Biochemist: An arginine sits in a loop of our target, the UPF0235 protein KGY41_05715 from Desulfovermiculus, facing aspartates on an antibody Fv.

The target sequence is: MYKADQCIQPQSQGCQIRIWVQPGAKKTELAGLYQGCIKVRLKAPPVDNKANRELVAFLAHTLGLKPRHIRLTSGQNSRKKIFHIQMDAQPDVSSLRRALCP

The starting Fv is: VH: EVQLVESGPALVKPTQTLTLTCSFSGFSQSTTKTSDSWIRQPPGKALEWLALIYRSIVGTYITYSSSLKTRLTISKDTSKSQVVLTMTNMDPVDTATYYCARNEDDDESDDDYFDLWGRGTLVTVSS VL: QPVLTQPPSASGTPGQRVTISCSGSSSNIGGNHVSWYQQVPGTAPKLLIYGNDKRPSGVPDRFSGSKSATSASLAISGLQSEDEADYYCAARDRSNNDIVVFGGGTKLTVL

Structure prediction before any mutation:
């Protein structure tokens, strides 16, 4: 049983997603759910702006968005990160869930 | 290969609403990584960006020129392969060639640039 | 008034190298990539340079772009008569709702 609704919270102009980063991976990839977060294996450690930009680029590619649509709102130097995805209307939650939790 | 064709009235009276349609043909259905824009150029003057629409599998993102946003509406109908711009309260200073333009996605860039342009359509706003 | 400043005109003779400047600010060129467009009179604009210095397929390598701080430059080496056109720089501007702003354009005359 996965609880993607705990990781994806719709907002009036987009949504909030919670990410758990597992560093030191051979490749950056989605890795299911962990502690109420979408787990991402990341090649780089989740510290400083370079690793955060790599994660933003990965999420943008996964969701078909531009990097500027994805804003880190919490956890700049933490494994647990919170992102805001900006859109003009509420996102299609079913499509978000399918893209992030395959 | 993707082709863009603008269509709409060549002549509009002041205060009327302009509706322009950009039709695409010969394209793939990869709509999750494509942005479409309207850009205008008054005769003998510089290019001016008006509006952008970008669709992702998770939603739609729209941006308007800040000085014109109260007069502009952009929409995209993928079933008809069209992007539509509506501009209210036309004035003689809005006389321009109107272009639709497209950016095929570049995941490594957060840039908006226009690698594909339509031929443009001249709209004259007369008295 | 265009946010990006270009010289209104430039000229050169065949074979020369011509440079067109584009001046902006930290909210546009300073933080974002620059693109350049060529417009032959009576035609639609055509992309020449994106990502500051990258050429799309079909653009001759005598066209090159560069960026330093808040300014960008388009260089045309080996100038040819068909290069006579208007040239525009463009960049996204964070201080203006993240819209794309264009330079005022430079009319290049080939003597």
């Amino acid at each position: 049983m996965y609880k993607a609704d705990q990781c994806i919270q719709p907002q009036s102009q987009g949504c909030q997603i919670r990410i758990w980063v597992q560093p030191g991976a051979k490749k950056t990839e989605l890795a299911g759910l962990y502690q109420g977060c979408i787990k991402v294996r990341l090649k780089a450690p989740p510290v400083d702006n370079k690793a955060n930009r790599e994660l933003v680029a990965f999420l943008a590619h996964t969701l078909g968005l531009k990097p500027r649509h994805i804003r880190l709102t919490s956890g700049q130097n933490s494994r647990k990160k919170i992102f805001h995805i900006q859109m003009d209307a509420q996102p299609d939650v079913s499509s978000l869930r399918r893209a992030l939790c395959p | 290969e993707v082709q863009l064709v603008e269509s709409g009235p060549a002549l509009v009276k002041p205060t009327q609403t302009l509706t322009l349609t950009c039709s695409f043909s010969g394209f793939s259905q990869s709509t999750t990584k494509t942005s479409d824009s309207w850009i205008r150029q008054p005769p003998g003057k510089a290019l001016e960006w008006l509006a952008l629409i970008y669709r992702s599998i998770v939603g739609t993102y729209i941006t308007y020129s800040s000085s014109l946003k109260t007069r502009l509406t952009i929409s995209k109908d993928t079933s008809k392969s069209q992007v539509v711009l509506t501009m209210t309260n036309m004035d003689p200073v809005d006389t321009a060639t109107y272009y639709c333009a497209r950016n095929e996605d570049d995941d490594e860039s957060d840039d908006d640039y226009f690698d594909l342009w339509g031929r443009g359509t001249l709209v004259t706003v007369s008295s | 008034q265009p946010v990006l400043t270009q010289p209104p005109s430039a000229s050169g003779t065949p074979g020369q190298r011509v440079t067109i400047s584009c001046s902006g600010s930290s909210s546009n060129i300073g933080g974002n990539h620059v693109s350049w467009y060529q417009q032959v009179p009576g035609t639609a604009p055509k992309l020449l340079i994106y990502g500051n210095d990258k050429r799309p397929s079909g653009v001759p390598d005598r066209f090159s772009g560069s960026k330093s701080a808040t300014s960008a430059s388009l260089a045309i080496s080996g100038l040819q008569s068909e290069d006579e056109a208007d040239y525009y720089c463009a960049a996204r501007d964070r201080s203006n709702n993240d819209i794309v702003v264009f330079g005022g354009g430079t009319k290049l005359t080939v003597l």

Numbering runs sequentially along each chain. How do the partners meet?

Structural biologist: That arginine is target R68, in the loop from G64 to H69. Heavy-chain CDR-H3 supplies the aspartates, while CDR-H2 lies along the loop and reaches target M87 and L96. Every structure and binding outcome here is computed from a modelled interface, not measured.

Biochemist: Each trial builds on the best design so far, the parent. Heavy-chain S56, in CDR-H2, rests against target G64 and L65. What happens to binding with S56I?

Structural biologist: It is predicted to get much weaker. No reliable complex emerges, so I can only infer that isoleucine is too bulky or greasy for this spot.

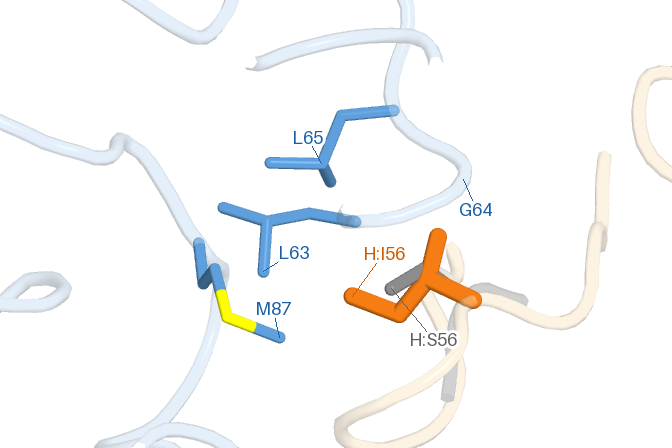
Heavy-chain S56I near target G64 and L65, with the old side chain gray, the new one orange and target residues blue. Here and below, any dashes link polar atoms that lie close in one sampled model; the discussion ignores those that don't recur across predictions.

Biochemist: At that same serine, does S56T reduce binding?

Structural biologist: No, predicted binding holds, and the parent stays. Threonine keeps the contacts with target G64 and L65, perhaps because it is still small and retains a hydroxyl.

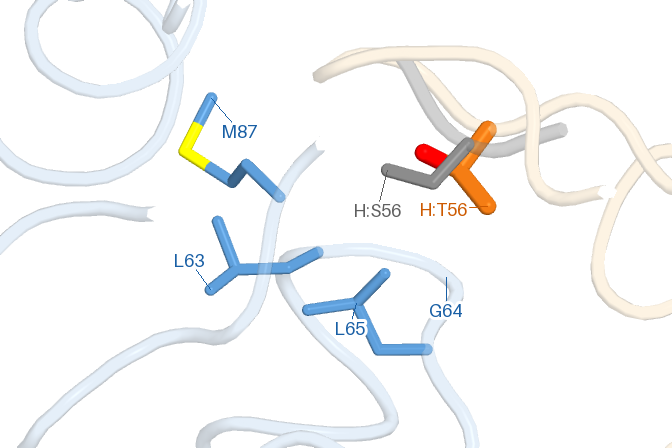
Heavy-chain S56T beside target L63, G64 and L65.

Biochemist: Heavy-chain V58 nestles among target L65, M87, S95 and L96, with a backbone hydrogen bond to D92. Does V58S improve recognition?

Structural biologist: No, predicted recognition worsens sharply, with no dependable binding arrangement. A hydroxyl may be costly to bury among those largely nonpolar side chains.

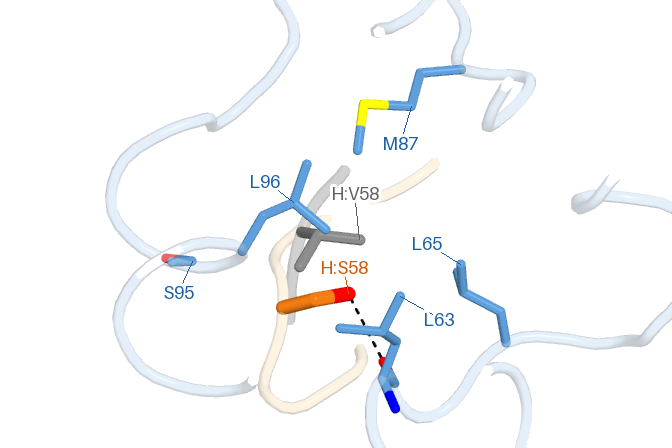
Heavy-chain V58S among target L65, M87, S95 and L96.

Biochemist: Heavy-chain Y54 lies across target G64, L65, K66 and H69, hydrogen-bonding to the G64 backbone. Rate Y54Q as positive, negative or null for affinity.

Structural biologist: Negative, by prediction. Glutamine keeps only the K66 contact. A flexible amide probably cannot cover the loop as a broad ring does.

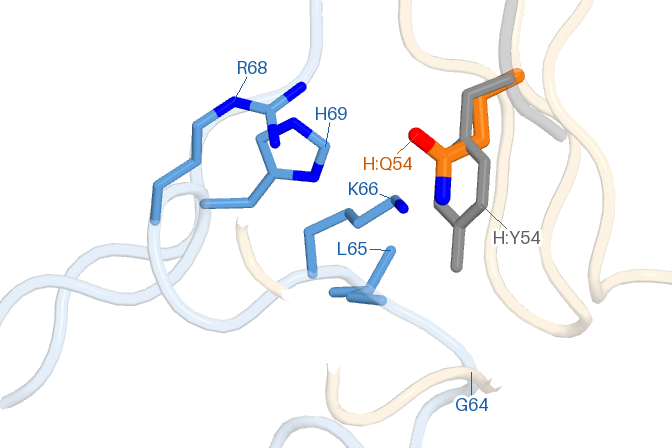
Heavy-chain Y54Q with target G64, L65, K66 and H69.

Biochemist: Heavy-chain Y61 leans on target H69 and Q86. With Y61E, does the binder become less sticky?

Structural biologist: No, it is modelled as about equally sticky, so tyrosine stays. Glutamate forms a salt bridge with target R68 and hydrogen-bonds to H69, but heavy-chain D110 loses hydrogen bonds with R68. Gains and losses may cancel.

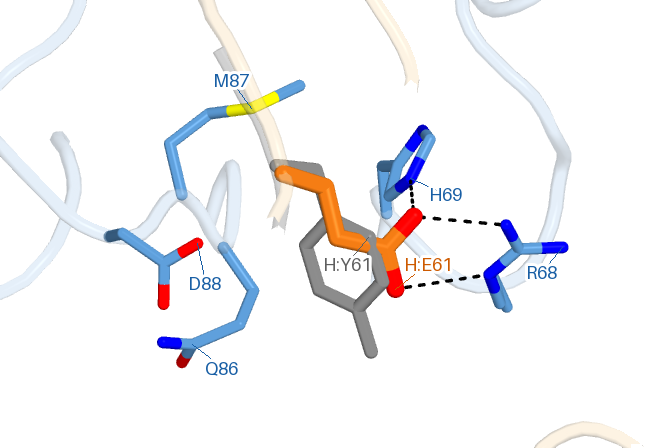
Heavy-chain Y61E near target R68, H69 and Q86.

Biochemist: Take both tyrosines, which flank target H69. What happens with heavy-chain Y54N and Y61R together?

Structural biologist: Predicted binding falls steeply, and the model cannot place the binder confidently. Losing the ring at 54 could hurt, as could positive charge near target R68, but this trial cannot separate them.

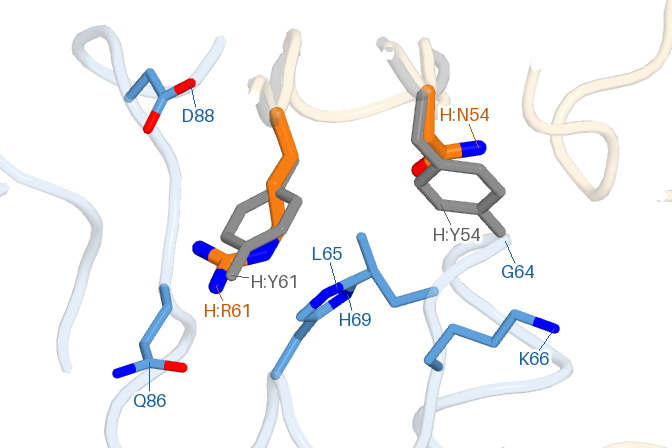
Heavy-chain Y54N and Y61R with target G64, K66, H69 and Q86.

Biochemist: Back to heavy-chain S56, against target G64 and L65. Does S56G reduce binding?

Structural biologist: Yes, the prediction is weaker. Glycine only grazes those residues, although neighbouring heavy-chain I57 gains backbone hydrogen bonds to target L63 and G64. Taken together, the variants suggest this position suits a small hydroxyl-bearing side chain.

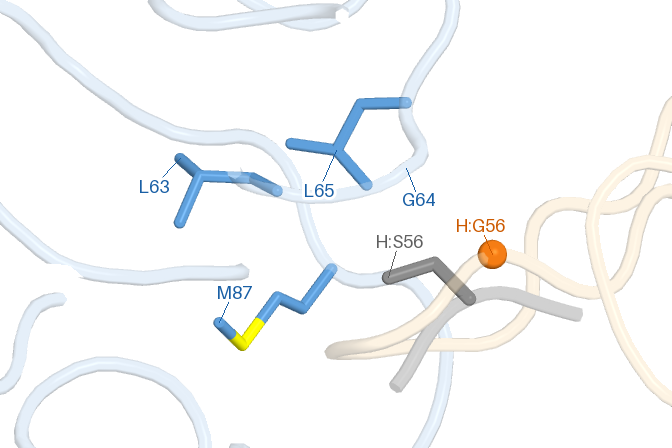
Heavy-chain S56G beside target L63, G64 and L65.

Biochemist: Heavy-chain I57 touches target L63, and its backbone hydrogen-bonds to S95. Does I57R improve recognition?

Structural biologist: No, computed recognition worsens. Arginine hydrogen-bonds to the target T62 backbone but gives up both original contacts. A long, charged side chain seems a poor partner for that leucine.

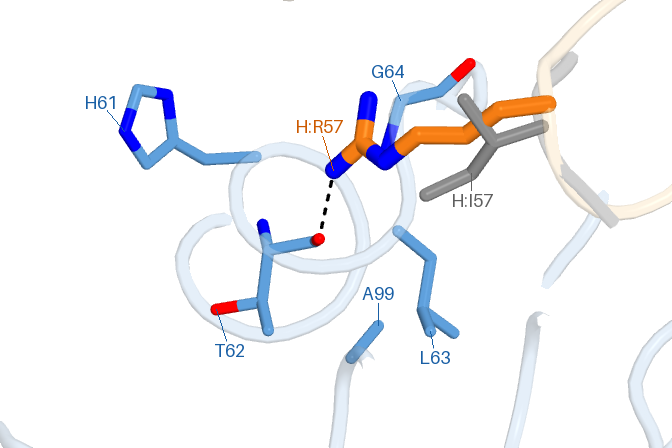
Heavy-chain I57R near target T62, L63 and A99.

Biochemist: For the same isoleucine on target L63, how would you rate I57V?

Structural biologist: Positive for predicted affinity, and it becomes the parent. Valine still touches L63 and adds a backbone-to-backbone hydrogen bond with it, while heavy-chain D112 gains a salt bridge to target K66. Trimming a methyl group may let the backbones settle closer.

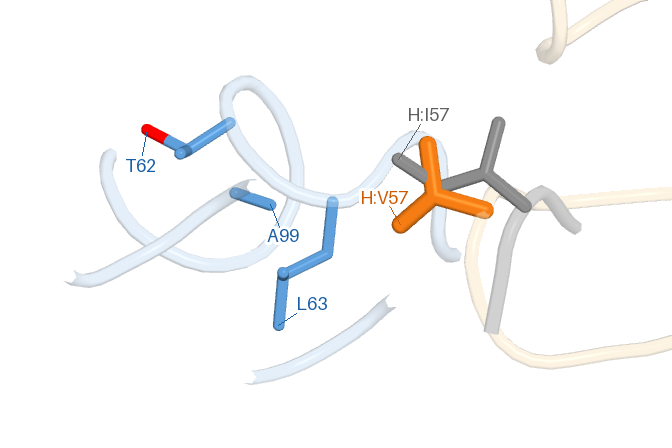
Heavy-chain I57V with target T62, L63 and A99.

Biochemist: Heavy-chain T32, in CDR-H1, just brushes target G64, and the backbone of heavy-chain D111, in CDR-H3, hydrogen-bonds to target K66. With T32D and D111Q, is the binder less sticky?

Structural biologist: Yes, far less by prediction, with no trustworthy complex. Those modest contacts don't explain such a drop, and neither substitution can be singled out.

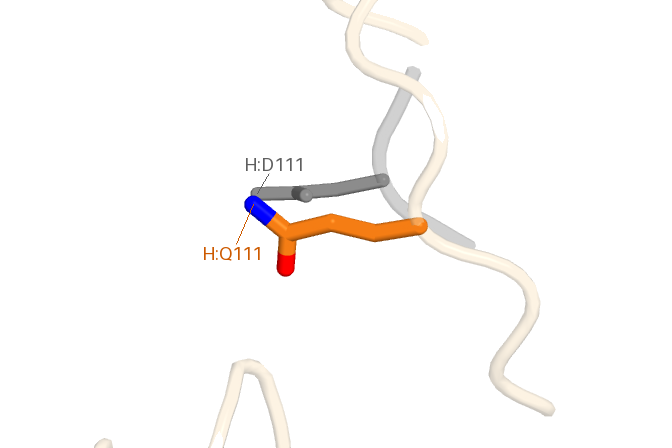
Heavy-chain D111Q, with no target residue close enough to draw.

Biochemist: In this parent, heavy-chain V58 contacts target L65, M87 and L96. What happens with V58G?

Structural biologist: Predicted binding is roughly unchanged, and valine stays. Glycine makes a backbone hydrogen bond with target D92, while heavy-chain V57 picks up target L96 and A99. Flexibility may let the loop compensate, without the hydroxyl that serine would have to bury.

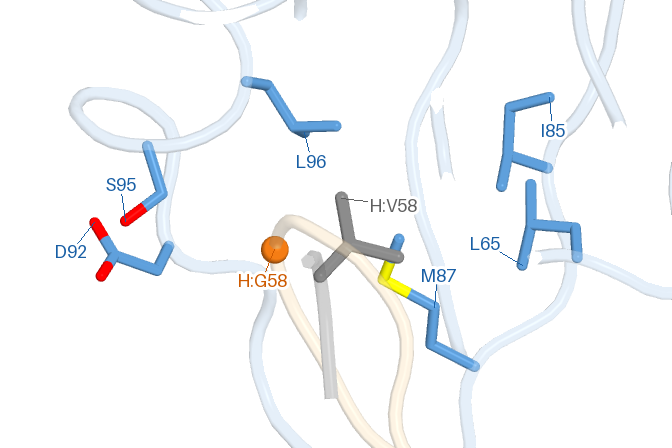
Heavy-chain V58G among target L65, M87, D92 and L96.

Biochemist: Heavy-chain D110 sits against target P67 and R68, forming a salt bridge with R68 and hydrogen-bonding to its backbone. Does D110S reduce binding?

Structural biologist: Yes, drastically in the model. Serine loses all that and merely skims target K66, and heavy-chain Y54 and V57 lose hydrogen bonds too. The carboxylate probably anchors the arginine and helps position the whole interface.

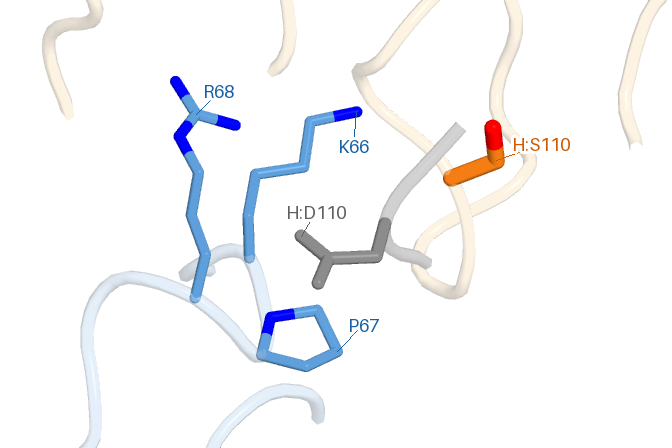
Heavy-chain D110S beside target K66, P67 and R68.

Biochemist: Heavy-chain R55, in CDR-H2, has only a glancing contact with target G64. Does R55S improve recognition?

Structural biologist: No, it is predicted to be much worse. Serine has no lasting target contact, and neighbouring heavy-chain Y54 loses its hydrogen bonds to target K66 and H69. The arginine's own contact can't explain this; perhaps it supports the shape of CDR-H2.

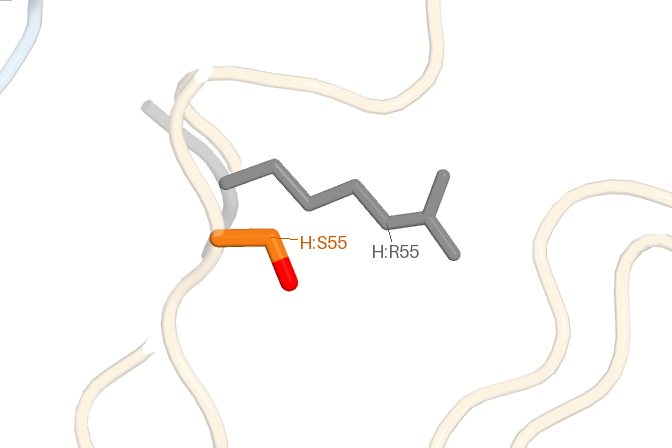
Heavy-chain R55S, with no target residue near enough to show.

Biochemist: Heavy-chain D105 and D107, in CDR-H3, make no persistent target contact in this parent. Rate D105W with D107V.

Structural biologist: Positive, the model says, and both carry forward. W105 lies against target K66, V107 meets target H61, and heavy-chain N103 gains a hydrogen bond to K66. Trading unpaired charges for nonpolar contact plausibly helps, though the credit belongs to the pair.

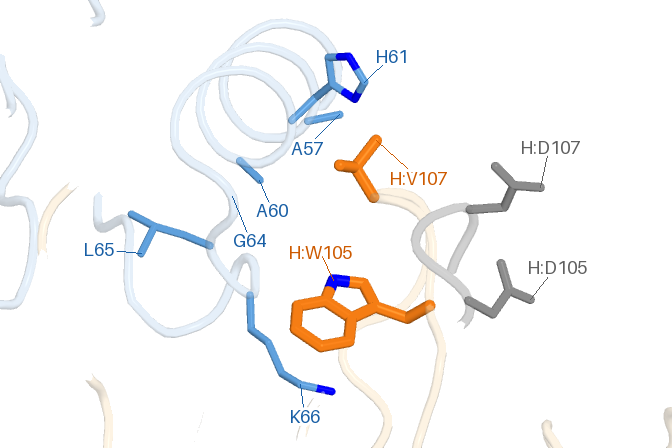
Heavy-chain D105W and D107V near target H61, G64 and K66.

Biochemist: With heavy-chain W105 now resting on target K66, does W105Y make the binder less sticky?

Structural biologist: No, predicted stickiness is about equal, and tryptophan stays. Tyrosine has no steady target contact, but the backbones of heavy-chain V107 and S109 hydrogen-bond to K66 as other bonds lapse. The tryptophan contact therefore looks replaceable.

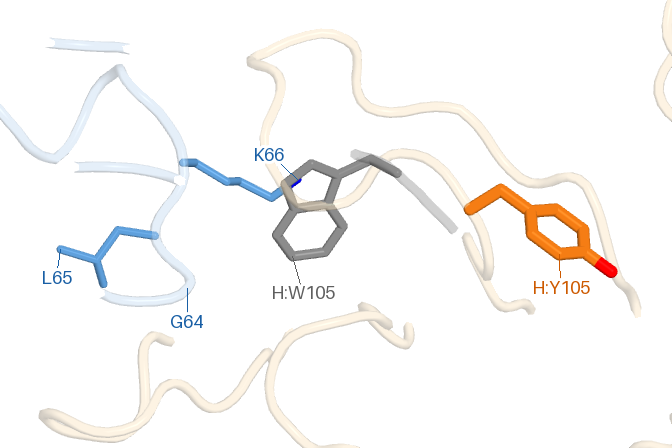
Heavy-chain W105Y beside target G64, L65 and K66.

Biochemist: Heavy-chain V57 touches target L63 and bonds to its backbone, while heavy-chain V58 contacts target L65, M87, S95 and L96. What happens with V57W plus V58M?

Structural biologist: Binding is predicted to weaken. Tryptophan reaches target S95 and A99, and methionine reaches L63 and I85, but heavy-chain S56 comes off target G64 and L65. The combined bulk may displace CDR-H2.

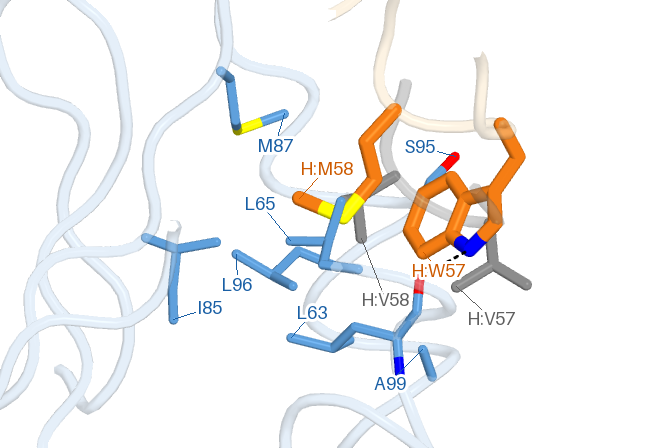
Heavy-chain V57W and V58M among target L63, L65, M87, S95 and A99.

Biochemist: Heavy-chain Y61 now contacts target L65, H69 and Q86, and heavy-chain D112 forms salt bridges with target K66 and R68. Do Y61N and D112T together reduce binding?

Structural biologist: Yes, the predicted loss is large. Asparagine keeps H69 and a hydrogen bond to the Q86 backbone but loses L65; threonine only hydrogen-bonds to K66. Light-chain R92 also ends up near that like-charged lysine. I suspect the lost salt bridges, but neither substitution is isolated.

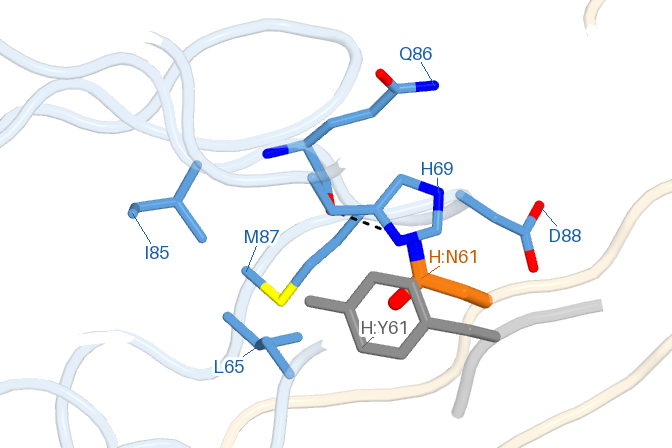
Heavy-chain Y61N near target L65, H69 and Q86.

Biochemist: Which design comes out best overall?

Structural biologist: The one carrying heavy-chain I57V, D105W and D107V. It is predicted to bind far better than the start, with a moderately confident interface.

Its sequence is: VH: EVQLVESGPALVKPTQTLTLTCSFSGFSQSTTKTSDSWIRQPPGKALEWLALIYRSVVGTYITYSSSLKTRLTISKDTSKSQVVLTMTNMDPVDTATYYCARNEWDVESDDDYFDLWGRGTLVTVSS VL: QPVLTQPPSASGTPGQRVTISCSGSSSNIGGNHVSWYQQVPGTAPKLLIYGNDKRPSGVPDRFSGSKSATSASLAISGLQSEDEADYYCAARDRSNNDIVVFGGGTKLTVL

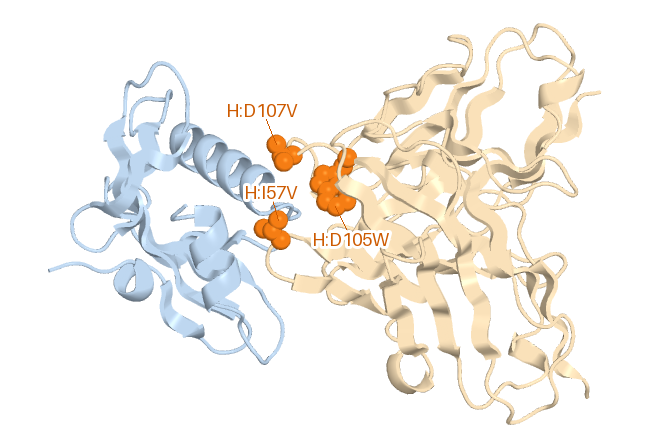
The whole final complex, with the target pale blue, the binder pale orange and side chains that differ from the start as orange spheres.

Biochemist: So what does this target want from a binder?

Structural biologist: The predictions favor acidic partners for its basic loop: heavy-chain D110 on target R68 and, less certainly, heavy-chain D112 between target K66 and R68. In CDR-H2, they favor an aromatic ring at 54 across the loop, serine or threonine at 56, and compact valine at 57 against target L63. Heavy-chain 58 suits valine in the patch of target L65, M87 and L96, though glycine is tolerated, and 61 accepts tyrosine or glutamate beside target H69. In CDR-H3, they favor an aromatic residue at 105 together with valine at 107, by target H61.

On the heavy chain, the predictions argue against isoleucine or glycine at 56, arginine at 57, serine at 58, and enlarging 57 and 58 together. They also argue against stripping the ring from Y54 or the charge from D110, and against shrinking R55 to serine, however little of the target it touches.